# Substitutions in a minibinder against glucokinase

The target is glucokinase from Burkholderiales, possibly a single domain of it.

Target sequence: MSLPPFESPRLLADIGGTYARFTLEMAPGEFLHTRSLKCAEHADFHAAVTAYLSGLTTLALPPIKNAAVAIANPVSGDSVRMTNYHWQFSIEAMRERLGFDHLLVVNDFT

Starting binder sequence: MKPSEELIKAMRKLSEAFWEDIARGNATRLAKFSIEEIEAIIKIMEEEEDDEDSPVSIALKAYLIFAKKYLEQRKKLEESQ

All structures and binding effects here are computed rather than measured, and may be mistaken.

## E to I at position 16

What follows when the binder's first helix trades this charge for a hydrocarbon?

Result: Predicted binding is improved. E16 had no lasting contact with the target, whereas I16 rests against target P28, probably because a nonpolar side chain suits the proline ring. Binder S15 also gains a hydrogen bond to target E25. This mutant becomes the parent.

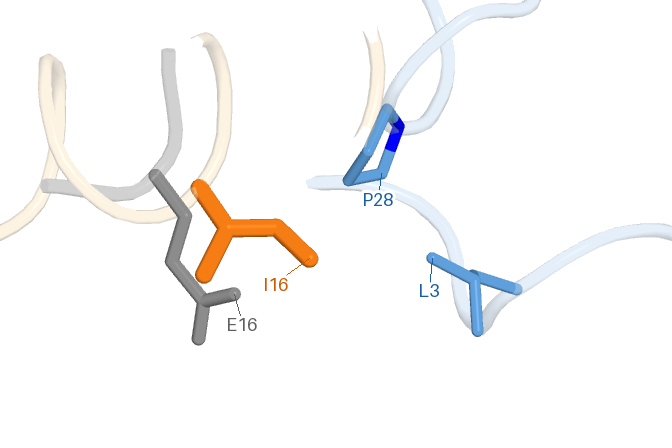
E to I at position 16 near target L3 and P28, with the old side chain gray, the new one orange and target residues blue. Here and below, any dashes link polar atoms that lie close in one sampled model; a bond that most other predictions lack is treated as absent in the text.

## F to L at position 18, Y to N at position 63

How does the binder fare with two aromatic rings replaced?

Result: Predicted binding is greatly reduced, so the parent stays. F18 lay against target A68 and L104, while Y63, in the fourth helix, touched target L12 and hydrogen-bonded to E25. Neither smaller replacement keeps a stable contact, and either loss could be responsible.

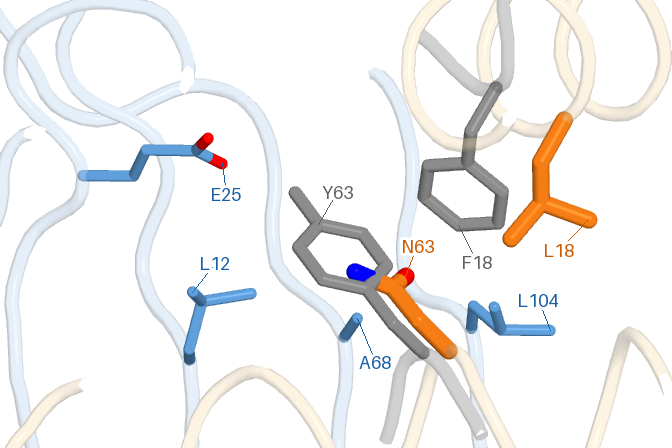
Y to N at position 63 and F to L at position 18, with target L12, E25, A68 and L104.

## F to P at position 18, I to T at position 65

What do a proline and a small polar residue do in these helices?

Result: Predicted binding is sharply reduced, and the mutant is dropped. It cannot be placed reliably on the target, so its contacts are unknown. In the parent, I65 meets target V106, N107 and D108. Proline removes the F18 ring and may also distort the first helix.

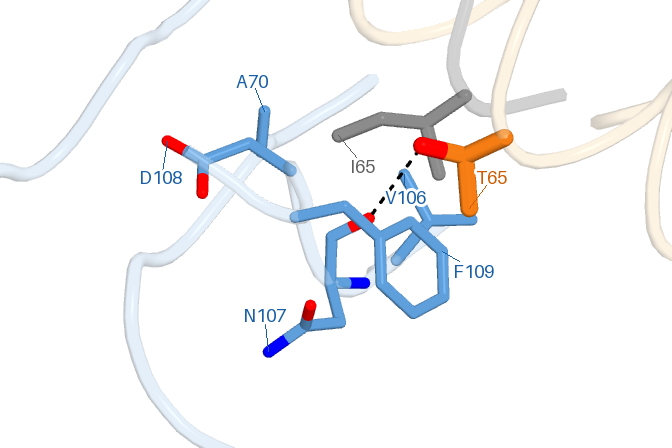
I to T at position 65, with target A70, V106, N107, D108 and F109.

## K to R at position 61, A to V at position 62

What comes of enlarging these neighbours in the fourth helix?

Result: The pair improves predicted binding and is carried forward. K61 touched target D14, and R61 adds a salt bridge to it. A62 only grazed the target, while V62 settles against target A68. Better charge pairing and fuller packing are both plausible causes.

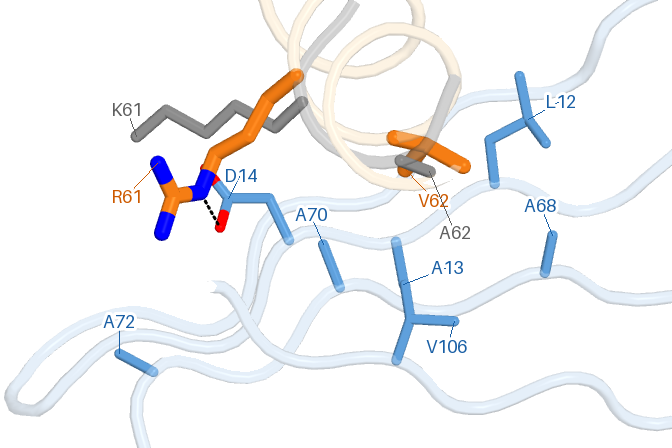
K to R at position 61 and A to V at position 62, with target L12, A13, D14, A68, A70 and V106.

## S to T at position 15, I to E at position 58

How does the interface respond to an extra methyl group and a new acid?

Result: Predicted binding is essentially unchanged, and the parent is kept. Binder E58 gives up the isoleucine's contacts with target L12, A13, F22 and T23 but forms a salt bridge with R21. It also lies near the like-charged target D14, which loses its bridge to binder R61. T15 lacks the serine's hydrogen bond to target E25. Gains and losses may cancel.

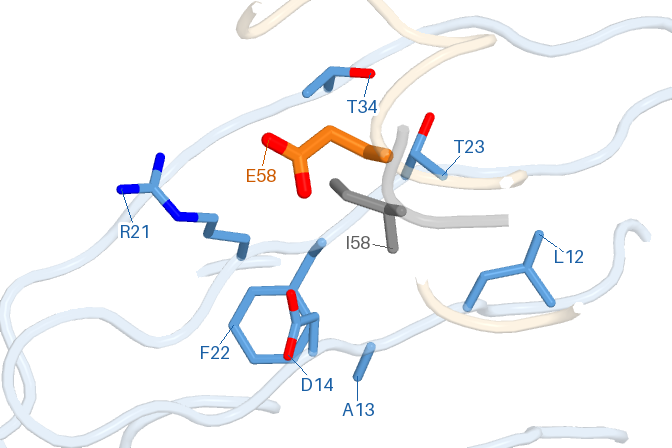
I to E at position 58, with target L12, A13, D14, R21, F22, T23 and T34.

## Y to R at position 63, I to G at position 65

What happens when the fourth helix gains a positive charge and loses a side chain?

Result: Predicted binding is much reduced, and the parent stands. R63 forms a salt bridge with target E25 but loses the tyrosine's contact with L12. G65 hardly reaches target V106 and N107, and glycine may loosen the helix. The bridge apparently cannot make up for these losses.

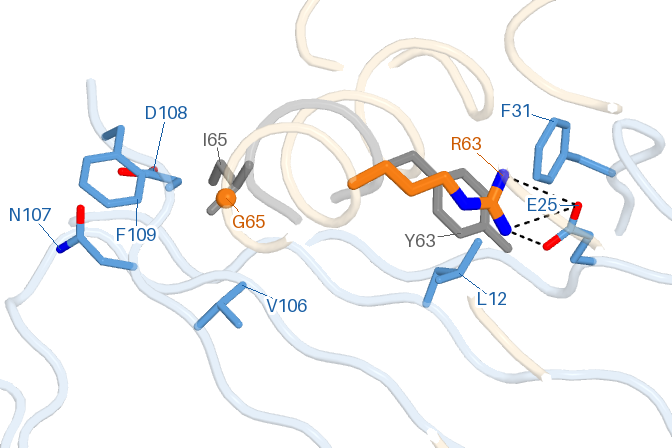
I to G at position 65 and Y to R at position 63, with target L12, E25, F31, V106 and D108.

## I to V at position 22, A to M at position 67

What is the effect of trimming one nonpolar side chain and lengthening another?

Result: Predicted binding is improved, making this mutant the parent. V22 touches target H102 and L104 just as I22 did, and position 67 has no lasting target contact before or after. Elsewhere, binder D53 gains contact with target R21, and binder V62 with target A13. The contacts offer no clear explanation.

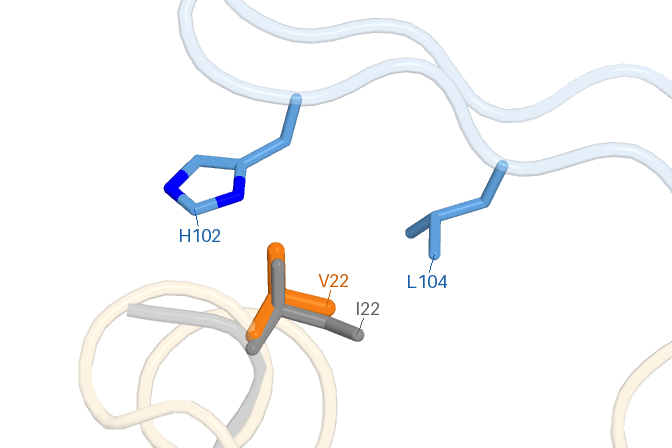
I to V at position 22, with target H102 and L104.

## I to T at position 65

What does this substitution do on its own?

Result: It leaves predicted binding about unchanged and is not adopted. T65 meets target A70, V106 and D108, as I65 does, so a smaller branched residue seems sufficient. This points to P18 as the likelier problem in the earlier pair, although the parent has since changed.

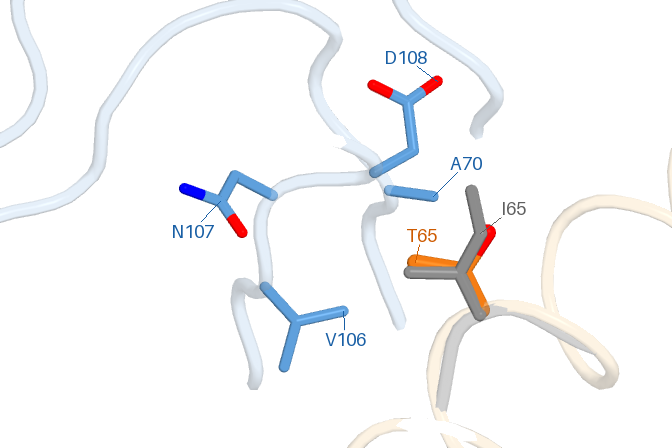
I to T at position 65, with target A70, V106, N107 and D108.

## I to V at position 8

Does a shorter side chain matter early in the first helix?

Result: Predicted binding is virtually unchanged, so I8 remains. It only brushes target G29, and V8 has no persistent contact. The position appears peripheral to the interface.

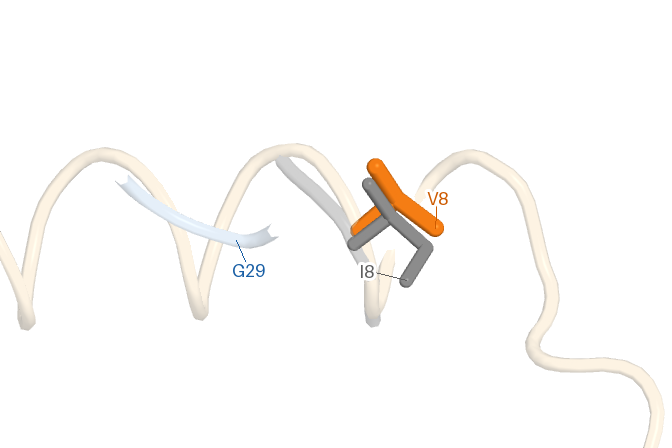
I to V at position 8, with target G29.

## V to L at position 62, Y to R at position 63

How does a longer nonpolar residue fare beside an arginine?

Result: Predicted binding is strongly reduced, and neither substitution is kept. L62 retains target L12 and A68 while exchanging A13 and D14 for V69 and A70. R63 loses the tyrosine's hold on target L12 and E25 and merely skims F31. Removing Y63 is the likelier cause, since it recurs in mutants with large reductions.

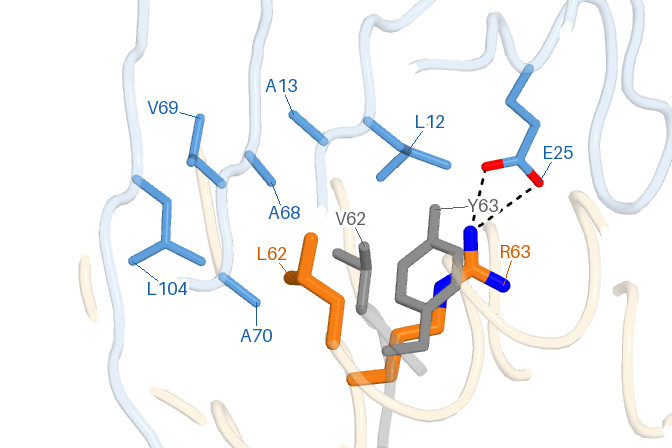
V to L at position 62 and Y to R at position 63, with target L12, A13, E25, A68, V69 and A70.

## A to Y at position 59

What happens when an aromatic ring faces target F31?

Result: This single substitution greatly reduces predicted binding, so A59 stays. Both residues touch target F31, but with tyrosine, binder D53 loses its contacts with target R21 and S36. The ring may be too bulky for the space, shifting the helix and the loop before it.

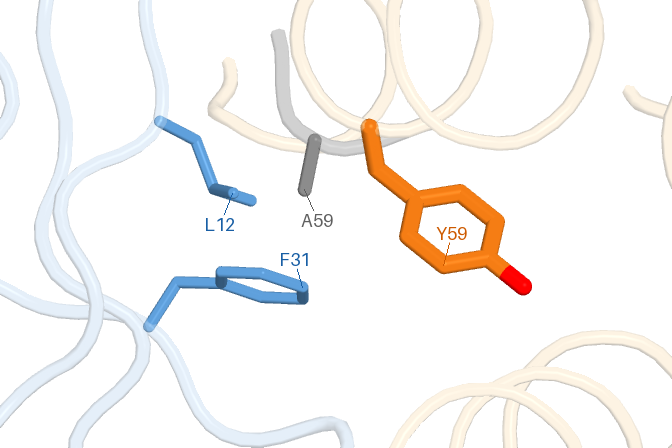
A to Y at position 59, with target L12 and F31.

## D to E at position 53

What does a longer acid do in the loop before the fourth helix?

Result: Predicted binding is nearly unchanged, and the parent is retained. E53 reproduces the aspartate's salt bridge with target R21 and its hydrogen bond to S36. The loop seems able to accommodate the extra length.

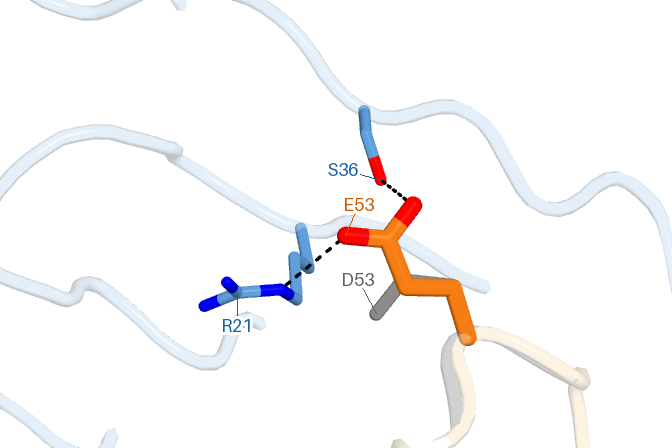
D to E at position 53, with target R21 and S36.

## F to Y at position 18, Y to R at position 63

How does a hydroxyl on one ring combine with arginine in place of the other?

Result: Predicted binding is reduced by a wide margin, and the mutant is discarded. Y18 keeps target A68 but loses L104. R63 again bridges to target E25 without touching L12. Because R63 appears in other heavily weakened mutants, the effect of Y18 itself is uncertain.

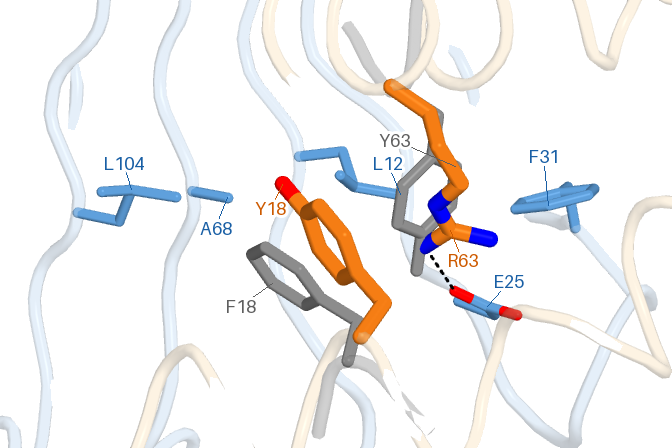
Y to R at position 63 and F to Y at position 18, with target L12, E25, F31, A68 and L104.

## S to A at position 15, V to F at position 62

What follows from removing a hydroxyl and adding a large ring?

Result: Predicted binding is roughly unchanged, so the parent continues. A15 still touches target P28, and although its hydrogen bond to E25 is gone, binder W19 forms one instead. F62 keeps target L12 and A68, trading A13 and D14 for V69, A70 and V106. There seems to be room here, which further suggests that leucine's size was not the earlier problem.

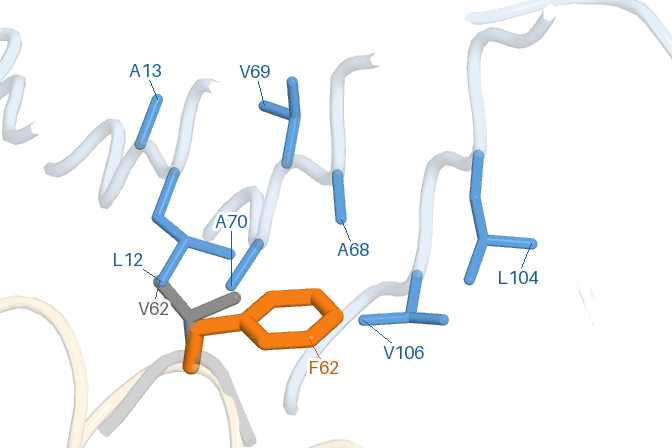
V to F at position 62, with target L12, A13, A68, V69, A70 and V106.

## P to Q at position 55, V to A at position 62

What happens with glutamine at the start of the fourth helix and alanine restored further along?

Result: Predicted binding is reduced, and the parent is kept. Q55 preserves the proline's contacts with target F31 and T34, adding L32 and a backbone hydrogen bond to T34. A62 loses the valine's packing against target L12, A13, D14 and A68. An underfilled site is the likelier cause, though losing proline's rigidity could contribute.

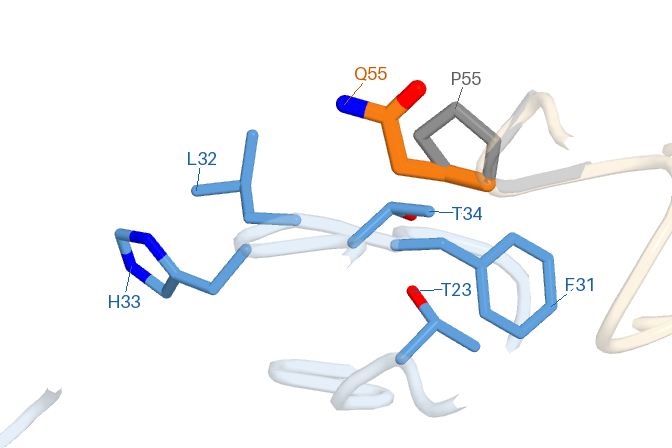
P to Q at position 55, with target T23, F31, L32, H33 and T34.

## D to V at position 53

What does removing this loop's aspartate charge do?

Result: Predicted binding is practically unchanged, and D53 is retained. V53 still touches target R21, without the salt bridge or the hydrogen bond to S36. Those polar links may be worth little, perhaps because water competes for them. Their loss alone therefore probably does not explain the effect of Y59.

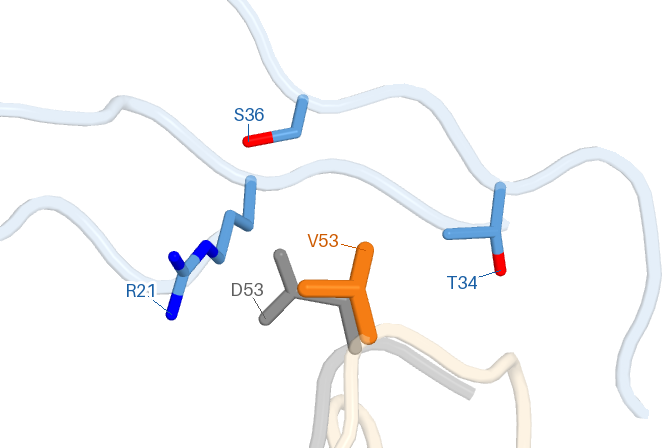
D to V at position 53, with target R21, T34 and S36.

## R to P at position 12, S to V at position 54

How do a proline in the first helix and a valine in the loop fare together?

Result: Predicted binding is severely reduced, so both are rejected. Binder P12 touches target P28 in place of the arginine's contact with L3. S54 grazed target T34, while V54 has no stable contact. Binder V22 and D53 also lose contacts, which may reflect a proline-distorted helix or an altered loop.

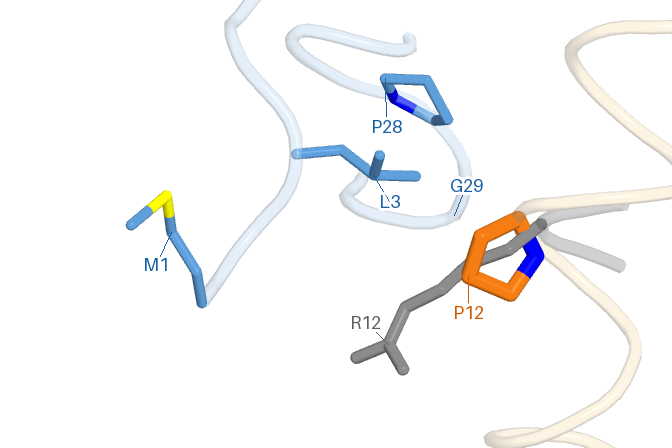
R to P at position 12, with target M1, L3, P28 and G29.

## R to M at position 12, F to S at position 18

What comes of replacing a charge and a ring in the first helix?

Result: Predicted binding is greatly reduced, leaving the parent in place. M12 preserves the contact with target L3. S18 hydrogen-bonds to target R10 but abandons A68 and L104, and binder V22 loses target H102 and L104. The missing ring is the likelier cause, though the lost charge may matter too.

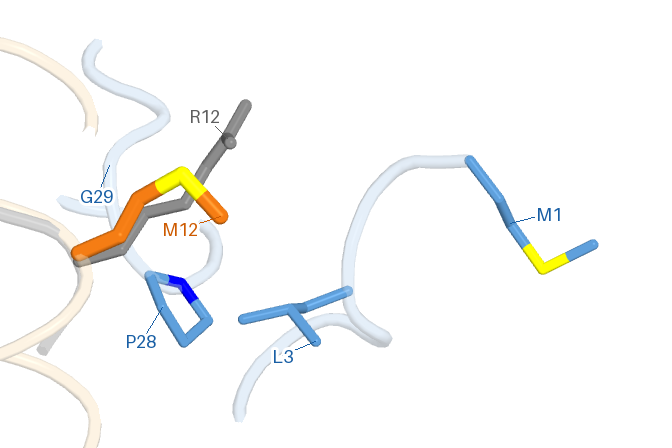
R to M at position 12, with target M1, L3, P28 and G29.

## The best design and what the target favors

The best design carries E to I at position 16, I to V at position 22, K to R at position 61, A to V at position 62 and A to M at position 67. Its predicted binding is greatly improved over the start, and its interface is modelled with confidence.

Final binder sequence: MKPSEELIKAMRKLSIAFWEDVARGNATRLAKFSIEEIEAIIKIMEEEEDDEDSPVSIALRVYLIFMKKYLEQRKKLEESQ

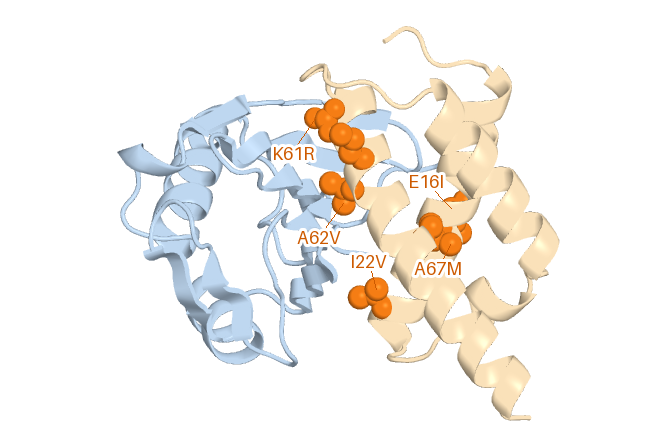
The final complex, with the target pale blue, the binder pale orange and side chains that differ from the start as orange spheres.

The predictions favor nonpolar cover for the target's strands. Binder F18, W19, V22 and F66 gather around target L104, with the aromatic rings also reaching A68, although W19 and F66 were never varied. Binder Y63 combines packing against target L12 with a hydrogen bond to E25. Every mutant lacking F18 or Y63 has much weaker predicted binding, though each carries a second substitution.

Binder position 16 favors a nonpolar residue against target P28, and position 59 a small one against target F31. Position 62 appears to need more than alanine, with valine or phenylalanine both accommodated, and R61 beside it pairs with target D14. Positions 8, 53 and 65 tolerate the single substitutions tried.

The predictions argue against bulk at position 59 and, less directly, against proline within the first helix or trading the rings at 18 and 63 for an isolated polar contact.